# Shaping a minibinder against a Uma2 family endonuclease

On this Uma2 family endonuclease from Cyanophyceae, the binder covers the exposed edge of a β-sheet and a neighboring helix, whose largely nonpolar face is bordered by charged residues.

Target sequence: MQTQTTASTAQSRIISIPDRTWNQFKLLQQAFEGSHAKLTYFANTIEIFMPSEPHDLFSRIILFLIGHYCLERRVQFIPTGSVDREREGIVSLQPDESFYVGERKAIPDLAIEVVFTSGNESKLPRYQVLEISEVWFWEDGVFALY

Starting binder, 76 residues: SPRKKIRLEYEELVDEDGEPVVEIELQQPGGPDPNDFSGIPKVTATLRPDEDGELVAVDPEEFRALLDALVDALDN

This is the structural model for those sequences.
């Protein structure tokens, strides 16, 4: 008999700091270097996100599924690694996963965000500025593919 | 608006021996409404960590069904 444990109580902590400049962001980013926190800059706002264990587990599950999809379709999704994606003065973010499709490039073809907060569609302009052509948001059990 | 929605959920469970496993459920919309999942059966598969912490399928046939559903969802 299996005992069920739900992930519905995942706790994400997001601190939003409005009215900040790019230079202020870069200083804060440097101060958080090496931490588990993910810092985002867009529209003069800094966000500091602290991933939870359920968030990280699901990211690994997604990577596992993508790997099998690649083997089945004989298509090469190349993970980009944990790299800040930036347009100086405008946007900085770290997707939970990102991939080149077929070959390594300057800009990933796909970014995936695991979001335990609301407002997925409000994040699309960030990816548009970075020229990332496809974005998947997971929120509340649903992947939305853009 | 998104071009497609896919329901993908997971649950952390324990097996009969008390070992951790993860159950994954996948579902696609059955028609043109991307928010309408009614009438489409869920596809499930169970994964467990191996000795290195990497996820492996508990039942290969169950996982094959999940993978087939995933490929269909992503290709369409």
């Amino acid at each position: 008999m299996q005992t069920q444990t739900t992930a519905s109580t995942a706790q994400s902590r997001i601190i939003s700091i409005p009215d900040r400049t790019w230079n202020q962001f870069k200083l804060l980013q440097q101060a958080f270097e090496g931490s588990h926190a993910k810092l985002t800059y867009f529209a003069n706002t800094i966000e500091i996100f602290m991933p939870s264990e359920p968030h990280d587990l699901f990211s690994r599950i997604i990577l596992f599924l993508i790997g099998h999809y690649c083997l089945e379709r004989r298509v090469q999704f190349i993970p980009t690694g944990s790299v800040d994606r930036e347009r100086e003065g405008i946007v900085s973010l770290q997707p939970d996963e990102s991939f080149y499709v077929g070959e390594r490039k300057a800009i990933p073809d796909l970014a995936i965000e695991v979001v335990f907060t609301s407002g997925n569609e409000s994040k699309l302009p960030r990816y548009q500025v970075l020229e990332i052509s496809e974005v998947w948001f997971w929120e509340d059990g649903v992947f939305a593919l853009y | 608006s998104p071009r497609k929605k896919i329901r993908l959920e997971y649950e952390e469970l324990v097996d009969e021996d008390g070992e951790p496993v993860v159950e994954i459920e996948l579902q696609q919309p059955g028609g043109p409404d991307p928010n309408d999942f009614s009438g489409i059966p869920k596809v499930t598969a169970t994964l467990r960590p191996d000795e290195d912490g990497e996820l492996v399928a508990v039942d290969p046939e169950e996982f094959r069904a999940l993978l087939d559903a995933l490929v269909d969802a992503l290709d369409n």

The binder's first strand pairs with target G141 to L145. Its sheet lies over target L57, F58, I61 and F64, while its helix meets target H68, Y69, E72 and R73. All structures and outcomes here are computed predictions, untested by experiment. Each step mutates the baseline, the best design so far.

## Step 1: E12->R/P49->R

Modeled together, E12->R/P49->R appear to enhance binding. Binder position 12 still rests on target L57 and now forms a salt bridge with target E53. That pairing plausibly outweighs the proximity of binder R49 to the like-charged target R60, although neither mutation is tested alone. Both enter the baseline.

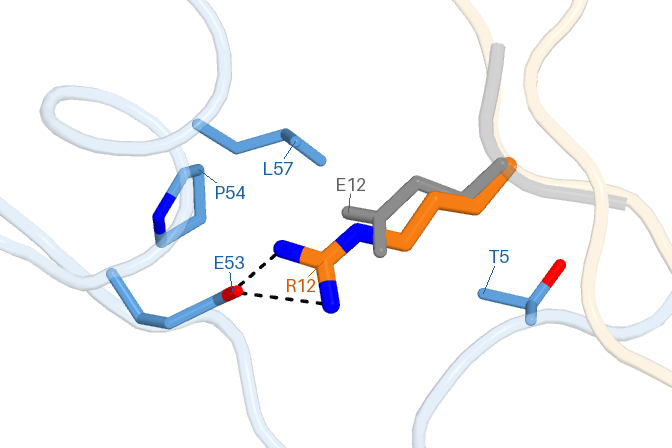
E12->R near target E53 and L57, with the old side chain gray, the new one orange and target residues blue. Dashes in these pictures mark polar contacts in a single prediction; the text counts only contacts that most of the models share.

## Step 2: T46->W

T46->W leaves the predicted hold on the target far looser, and is discarded. Binder T46, on the third strand, has no stable target contact, yet the variant cannot be placed reliably. Contacts do not explain this; the bulky indole may disturb the binder's fold.

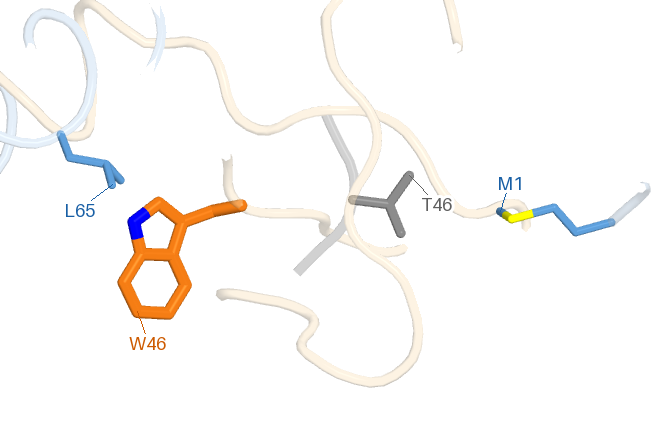
T46->W, overlaid on the earlier pose, near target M1 and L65.

## Step 3: T46->N/V71->L

Predicted affinity after T46->N/V71->L decreases sharply, so the baseline stands. Binder V71 ordinarily nestles against target Y69, E72 and R73, but no dependable complex emerges. Leucine may crowd that site, or asparagine may support the strand less well than threonine.

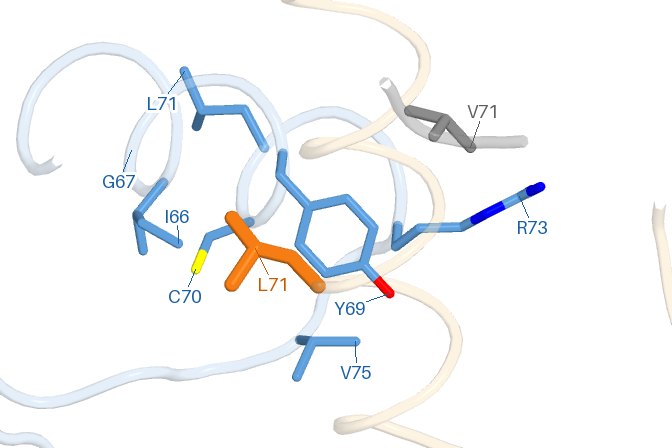
V71->L, overlaid on the earlier pose, near target Y69 and R73.

## Step 4: L13->Y/L47->G

With L13->Y/L47->G installed, the design is expected to be a much poorer binder, and is dropped. Binder position 13 is peripheral before and after. Glycine at 47 gives up target F64, and binder L55 loses target I61 and F64, suggesting that a shared hydrophobic patch unravels.

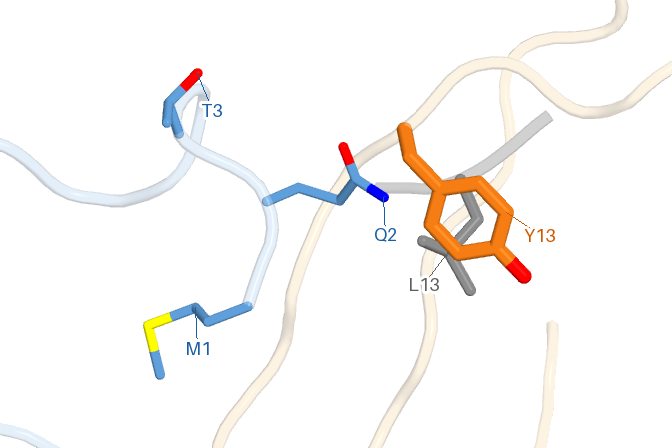
L13->Y near target M1, Q2 and T3.

## Step 5: L8->V/E16->A

In the model, L8->V/E16->A appears to leave binding about the same, and is not retained. Binder V8 no longer reaches target L65, but preserves packing against target F58 and F143 and its backbone hydrogen bonds. Binder position 16, in a loop, remains disengaged.

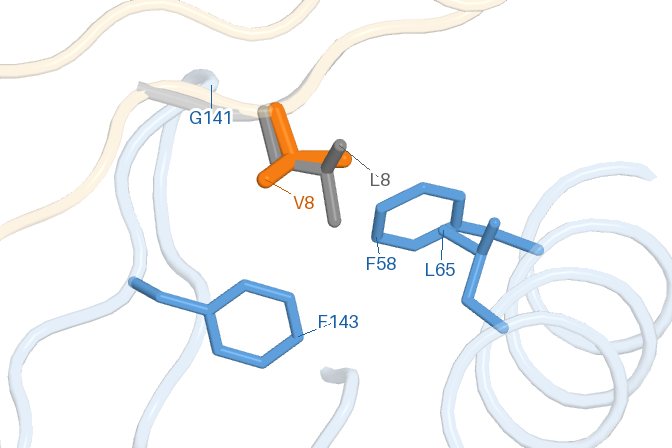
L8->V among target F58, L65, G141 and F143.

## Step 6: R3->L/I24->D/L47->T

R3->L/I24->D/L47->T greatly loosens the computed hold and is rejected. The original side chains supply a salt bridge to target E134 and nonpolar cover for target I61 and F64. The replacements seem ill suited to those roles, but with no credible binding geometry, their effects cannot be separated.

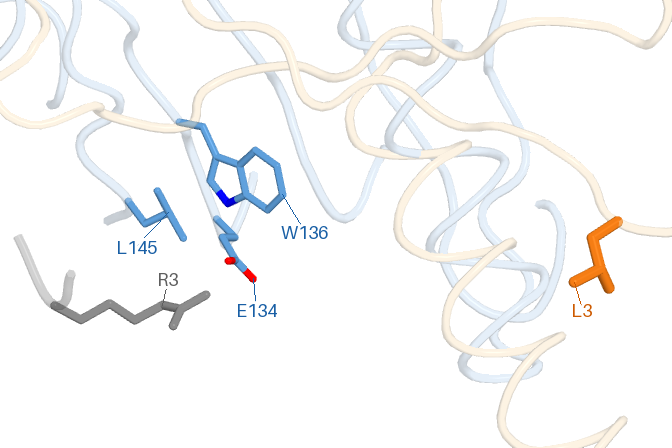
R3->L, overlaid on the earlier pose, near target E134, W136 and L145.

## Step 7: E9->M/L70->R/D75->N

Modeled affinity following E9->M/L70->R/D75->N falls steeply, and the baseline is unchanged. The binder's placement becomes uncertain. Arginine puts charge where leucine met target L65, and asparagine removes the charge paired with target R73. Either could contribute, as could methionine beside target G141.

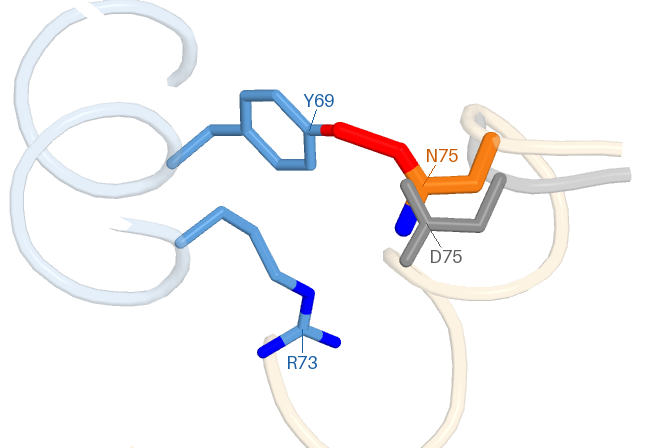
D75->N near target Y69 and R73.

## Step 8: Y10->F

With Y10->F installed, the design is predicted to be a superior binder, and becomes the baseline. Tyrosine hydrogen-bonds to the backbone of target P54. Phenylalanine forfeits that bond and contact with target L57, but keeps target F58 and I61 and reaches target I62 and W138. Losing the hydroxyl apparently lets the ring settle deeper into nonpolar surroundings. Binder V22 and L47 also close onto target I61.

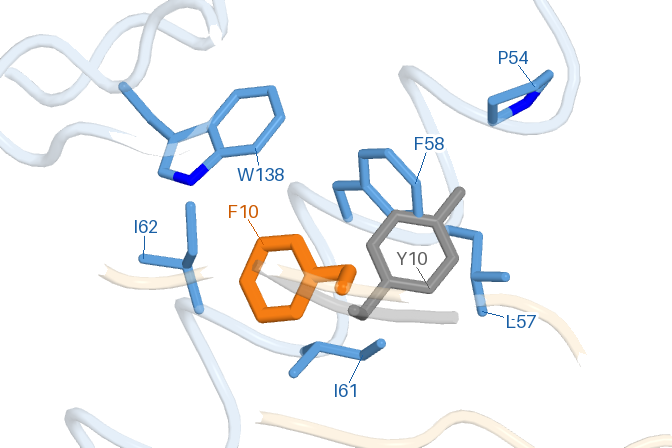
Y10->F among target P54, F58, I61, I62 and W138.

## Step 9: K5->R/E9->R

The modeled pair K5->R/E9->R seems to leave binding unaffected, and is set aside. Binder R5 retains target V142 while losing target A144. Position 9 touches target G141 with either charge, suggesting little electrostatic preference there.

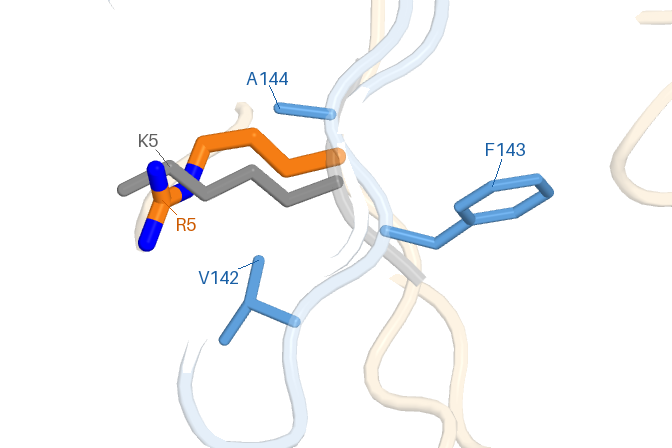
K5->R beside target V142, F143 and A144.

## Step 10: L74->Q

L74->Q makes the predicted grip looser and is not kept. Leucine lies against target Y69 and W136, whereas glutamine only grazes the surface. Binder L70 also parts from target L65, and binder D75 loses its hydrogen bond to target Y69. A polar amide probably fits this aromatic patch poorly.

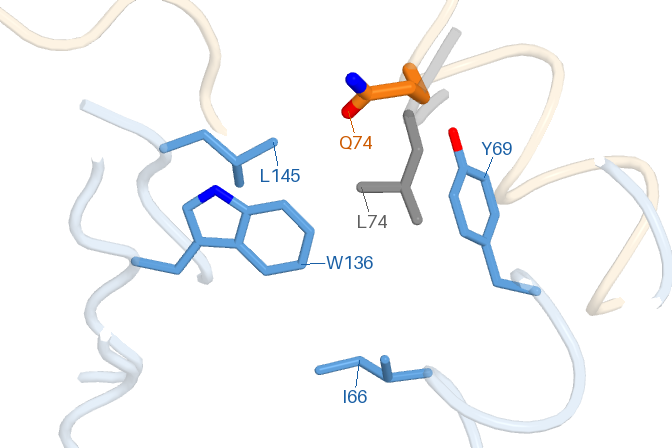
L74->Q near target Y69, W136 and L145.

## Step 11: S1->A/K4->Q/L55->P

Computed affinity after S1->A/K4->Q/L55->P drops markedly, and none is retained. Binder position 1 stays marginal, and Q4 preserves the backbone pairing. Proline is the likeliest cause: it abandons target R60 and I61, keeping only target F64, and may distort the binder's fourth strand.

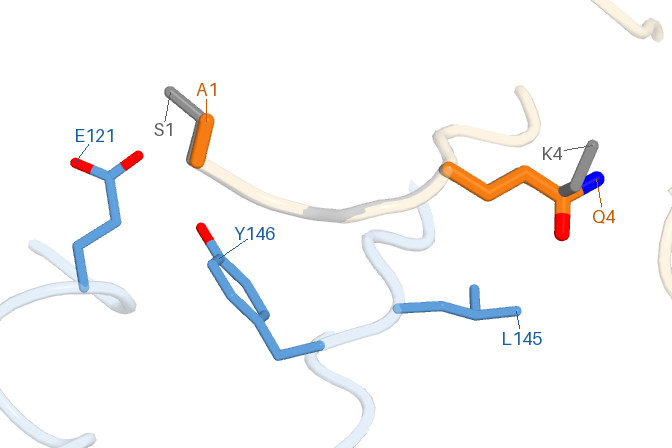
K4->Q and S1->A near target E121, L145 and Y146.

## Step 12: R64->Q/V71->A/D75->E

Carrying R64->Q/V71->A/D75->E, the design is expected to bind better, and all three join the baseline. Binder Q64 replaces a salt bridge to target E72 with a hydrogen bond, while A71 still touches target Y69 and R73. The longer E75 maintains its polar links to that same pair and adds packing against the tyrosine. The helix may seat more comfortably, though no single mutation can be credited.

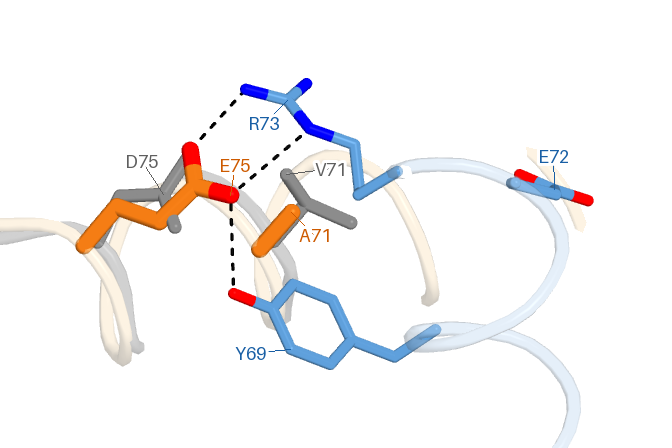
V71->A and D75->E near target Y69, E72 and R73.

## Step 13: F10->Y/R12->E

Modeling F10->Y/R12->E indicates impaired binding, so the baseline stays. The tyrosine regains its bond to target P54 but withdraws from target I62 and W138, and the salt bridge to target E53 disappears. This double reversion agrees with steps 1 and 8.

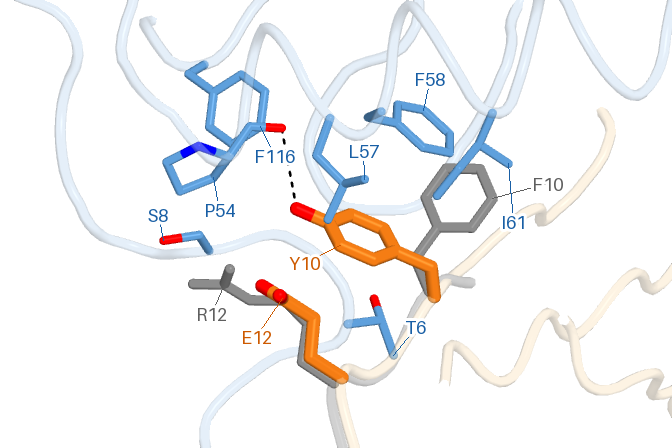
F10->Y and R12->E near target P54, L57, F58 and I61.

## Step 14: K5->W/L74->V

K5->W/L74->V weakens the predicted hold and is discarded. Binder W5 adds contact with target A144, while V74 keeps target W136 but loses target Y69. Together with step 10, this suggests that position 74 needs reach as well as nonpolar character.

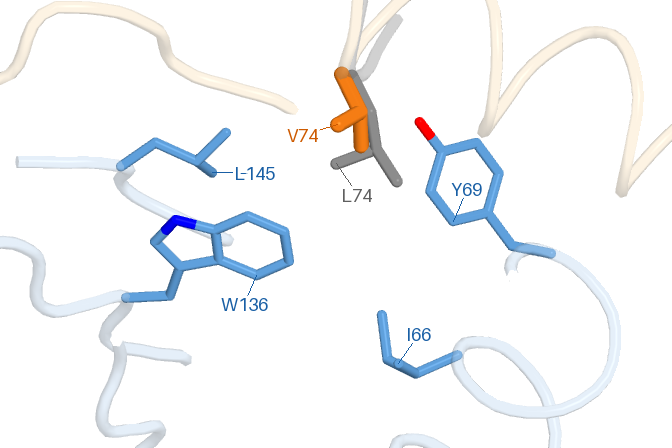
L74->V near target Y69, W136 and L145.

## Step 15: R12->K

Predicted affinity is essentially maintained following R12->K, and arginine stays. Lysine reproduces both the salt bridge to target E53 and the packing against target L57, so a positive charge on a long, flexible chain seems sufficient.

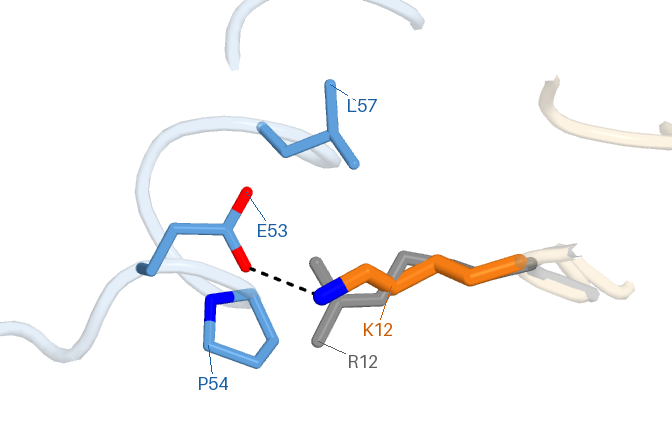
R12->K beside target E53, P54 and L57.

## Step 16: I24->E/L67->F

With I24->E/L67->F in place, the design is computed to be a far inferior binder, and is rejected. No trustworthy pose results. Glutamate would bring charge against target I61 and L65, echoing the aspartate of step 6, though phenylalanine might also crowd target H68.

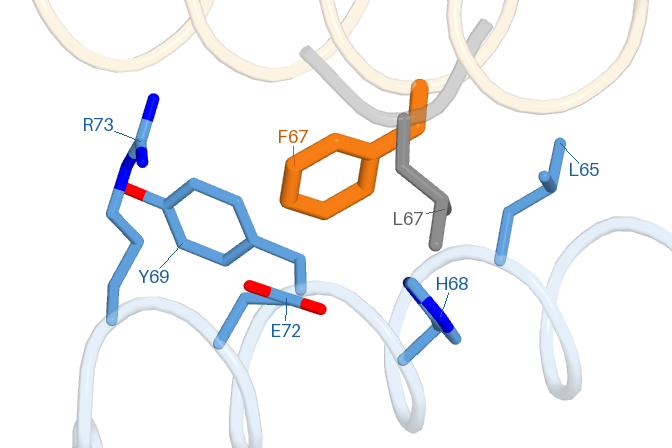
L67->F near target L65, H68 and Y69.

## Step 17: R3->M/I6->F/I24->F

As modeled, R3->M/I6->F/I24->F severely impairs binding and is dropped. Binder M3 loses the salt bridge to target E134 and the backbone bond to target L145, while F24 loses target L65. Binder F6 gains contact with target L145, apparently too little to compensate.

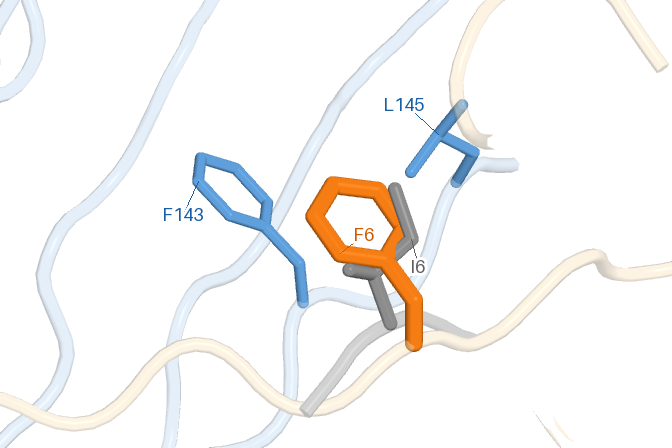
I6->F beside target F143 and L145.

## Step 18: K4->Y/L70->W/E75->Y

K4->Y/L70->W/E75->Y leaves the expected grip looser, and the baseline stands. Binder Y4 preserves strand pairing, and W70 adds target F143 and a hydrogen bond to the backbone of target L65. However, binder Y75 sacrifices the polar links to target Y69 and R73, and binder I6 and L8 stop packing against target F143, perhaps displaced by the tryptophan.

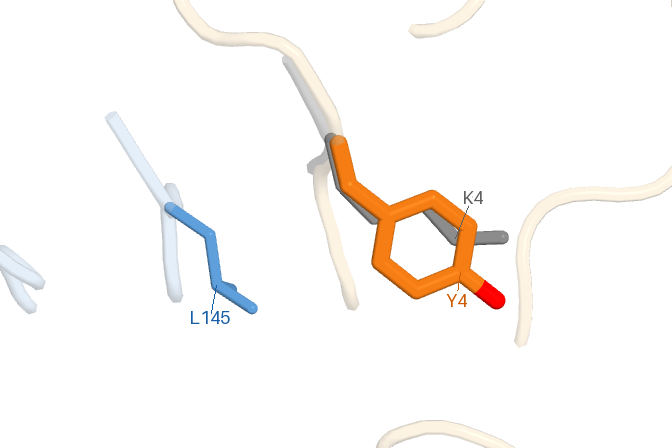
K4->Y beside target L145.

## Step 19: S1->K/K5->V/L8->S

Modeled affinity decreases following S1->K/K5->V/L8->S, which is not adopted. Binder K1 gains target Y146, but V5 merely brushes target V142. Binder S8 retains its backbone bonds while losing packing against target L65 and W138. Reduced nonpolar coverage is a plausible cause.

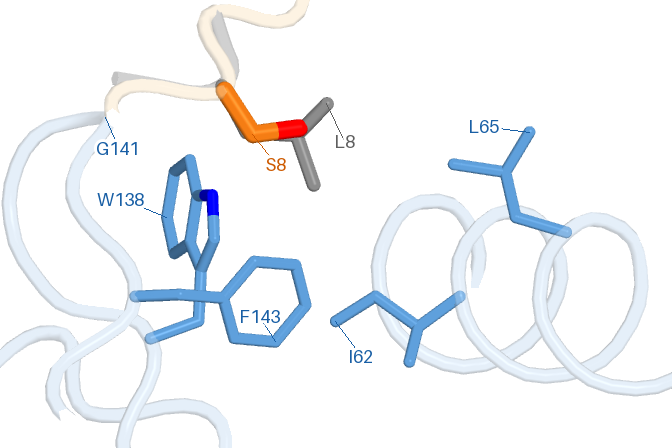
L8->S among target L65, W138, G141 and F143.

## What the target asks of a binder

The best design, from step 12, carries Y10->F/E12->R/P49->R/R64->Q/V71->A/D75->E and is predicted to bind far better than the starting one.

Final sequence: SPRKKIRLEFERLVDEDGEPVVEIELQQPGGPDPNDFSGIPKVTATLRRDEDGELVAVDPEEFQALLDALADALEN

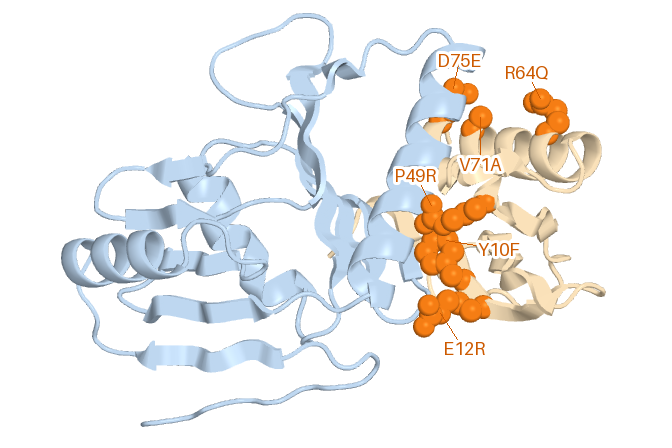
The final complex, with the target pale blue, the binder pale orange and side chains that differ from the start as orange spheres.

The predictions favor a first strand paired with the target's sheet edge, with binder R3 facing target E134, a nonpolar residue at 8, phenylalanine over tyrosine at 10, and arginine or lysine at 12 opposite target E53. They favor aliphatic residues at binder positions 24, 47, 55 and 70 over the target helix, although that evidence comes from combined mutations. Leucine is preferred at binder position 74, and an acidic residue at 75 to meet target Y69 and R73.

The models disfavor designs that put charge into the nonpolar center, introduce glycine or proline at the contacting strand positions 47 and 55, or replace binder T46 with tryptophan or asparagine. Extra aromatic bulk brings no predicted benefit in the combinations tried, even where it adds contacts.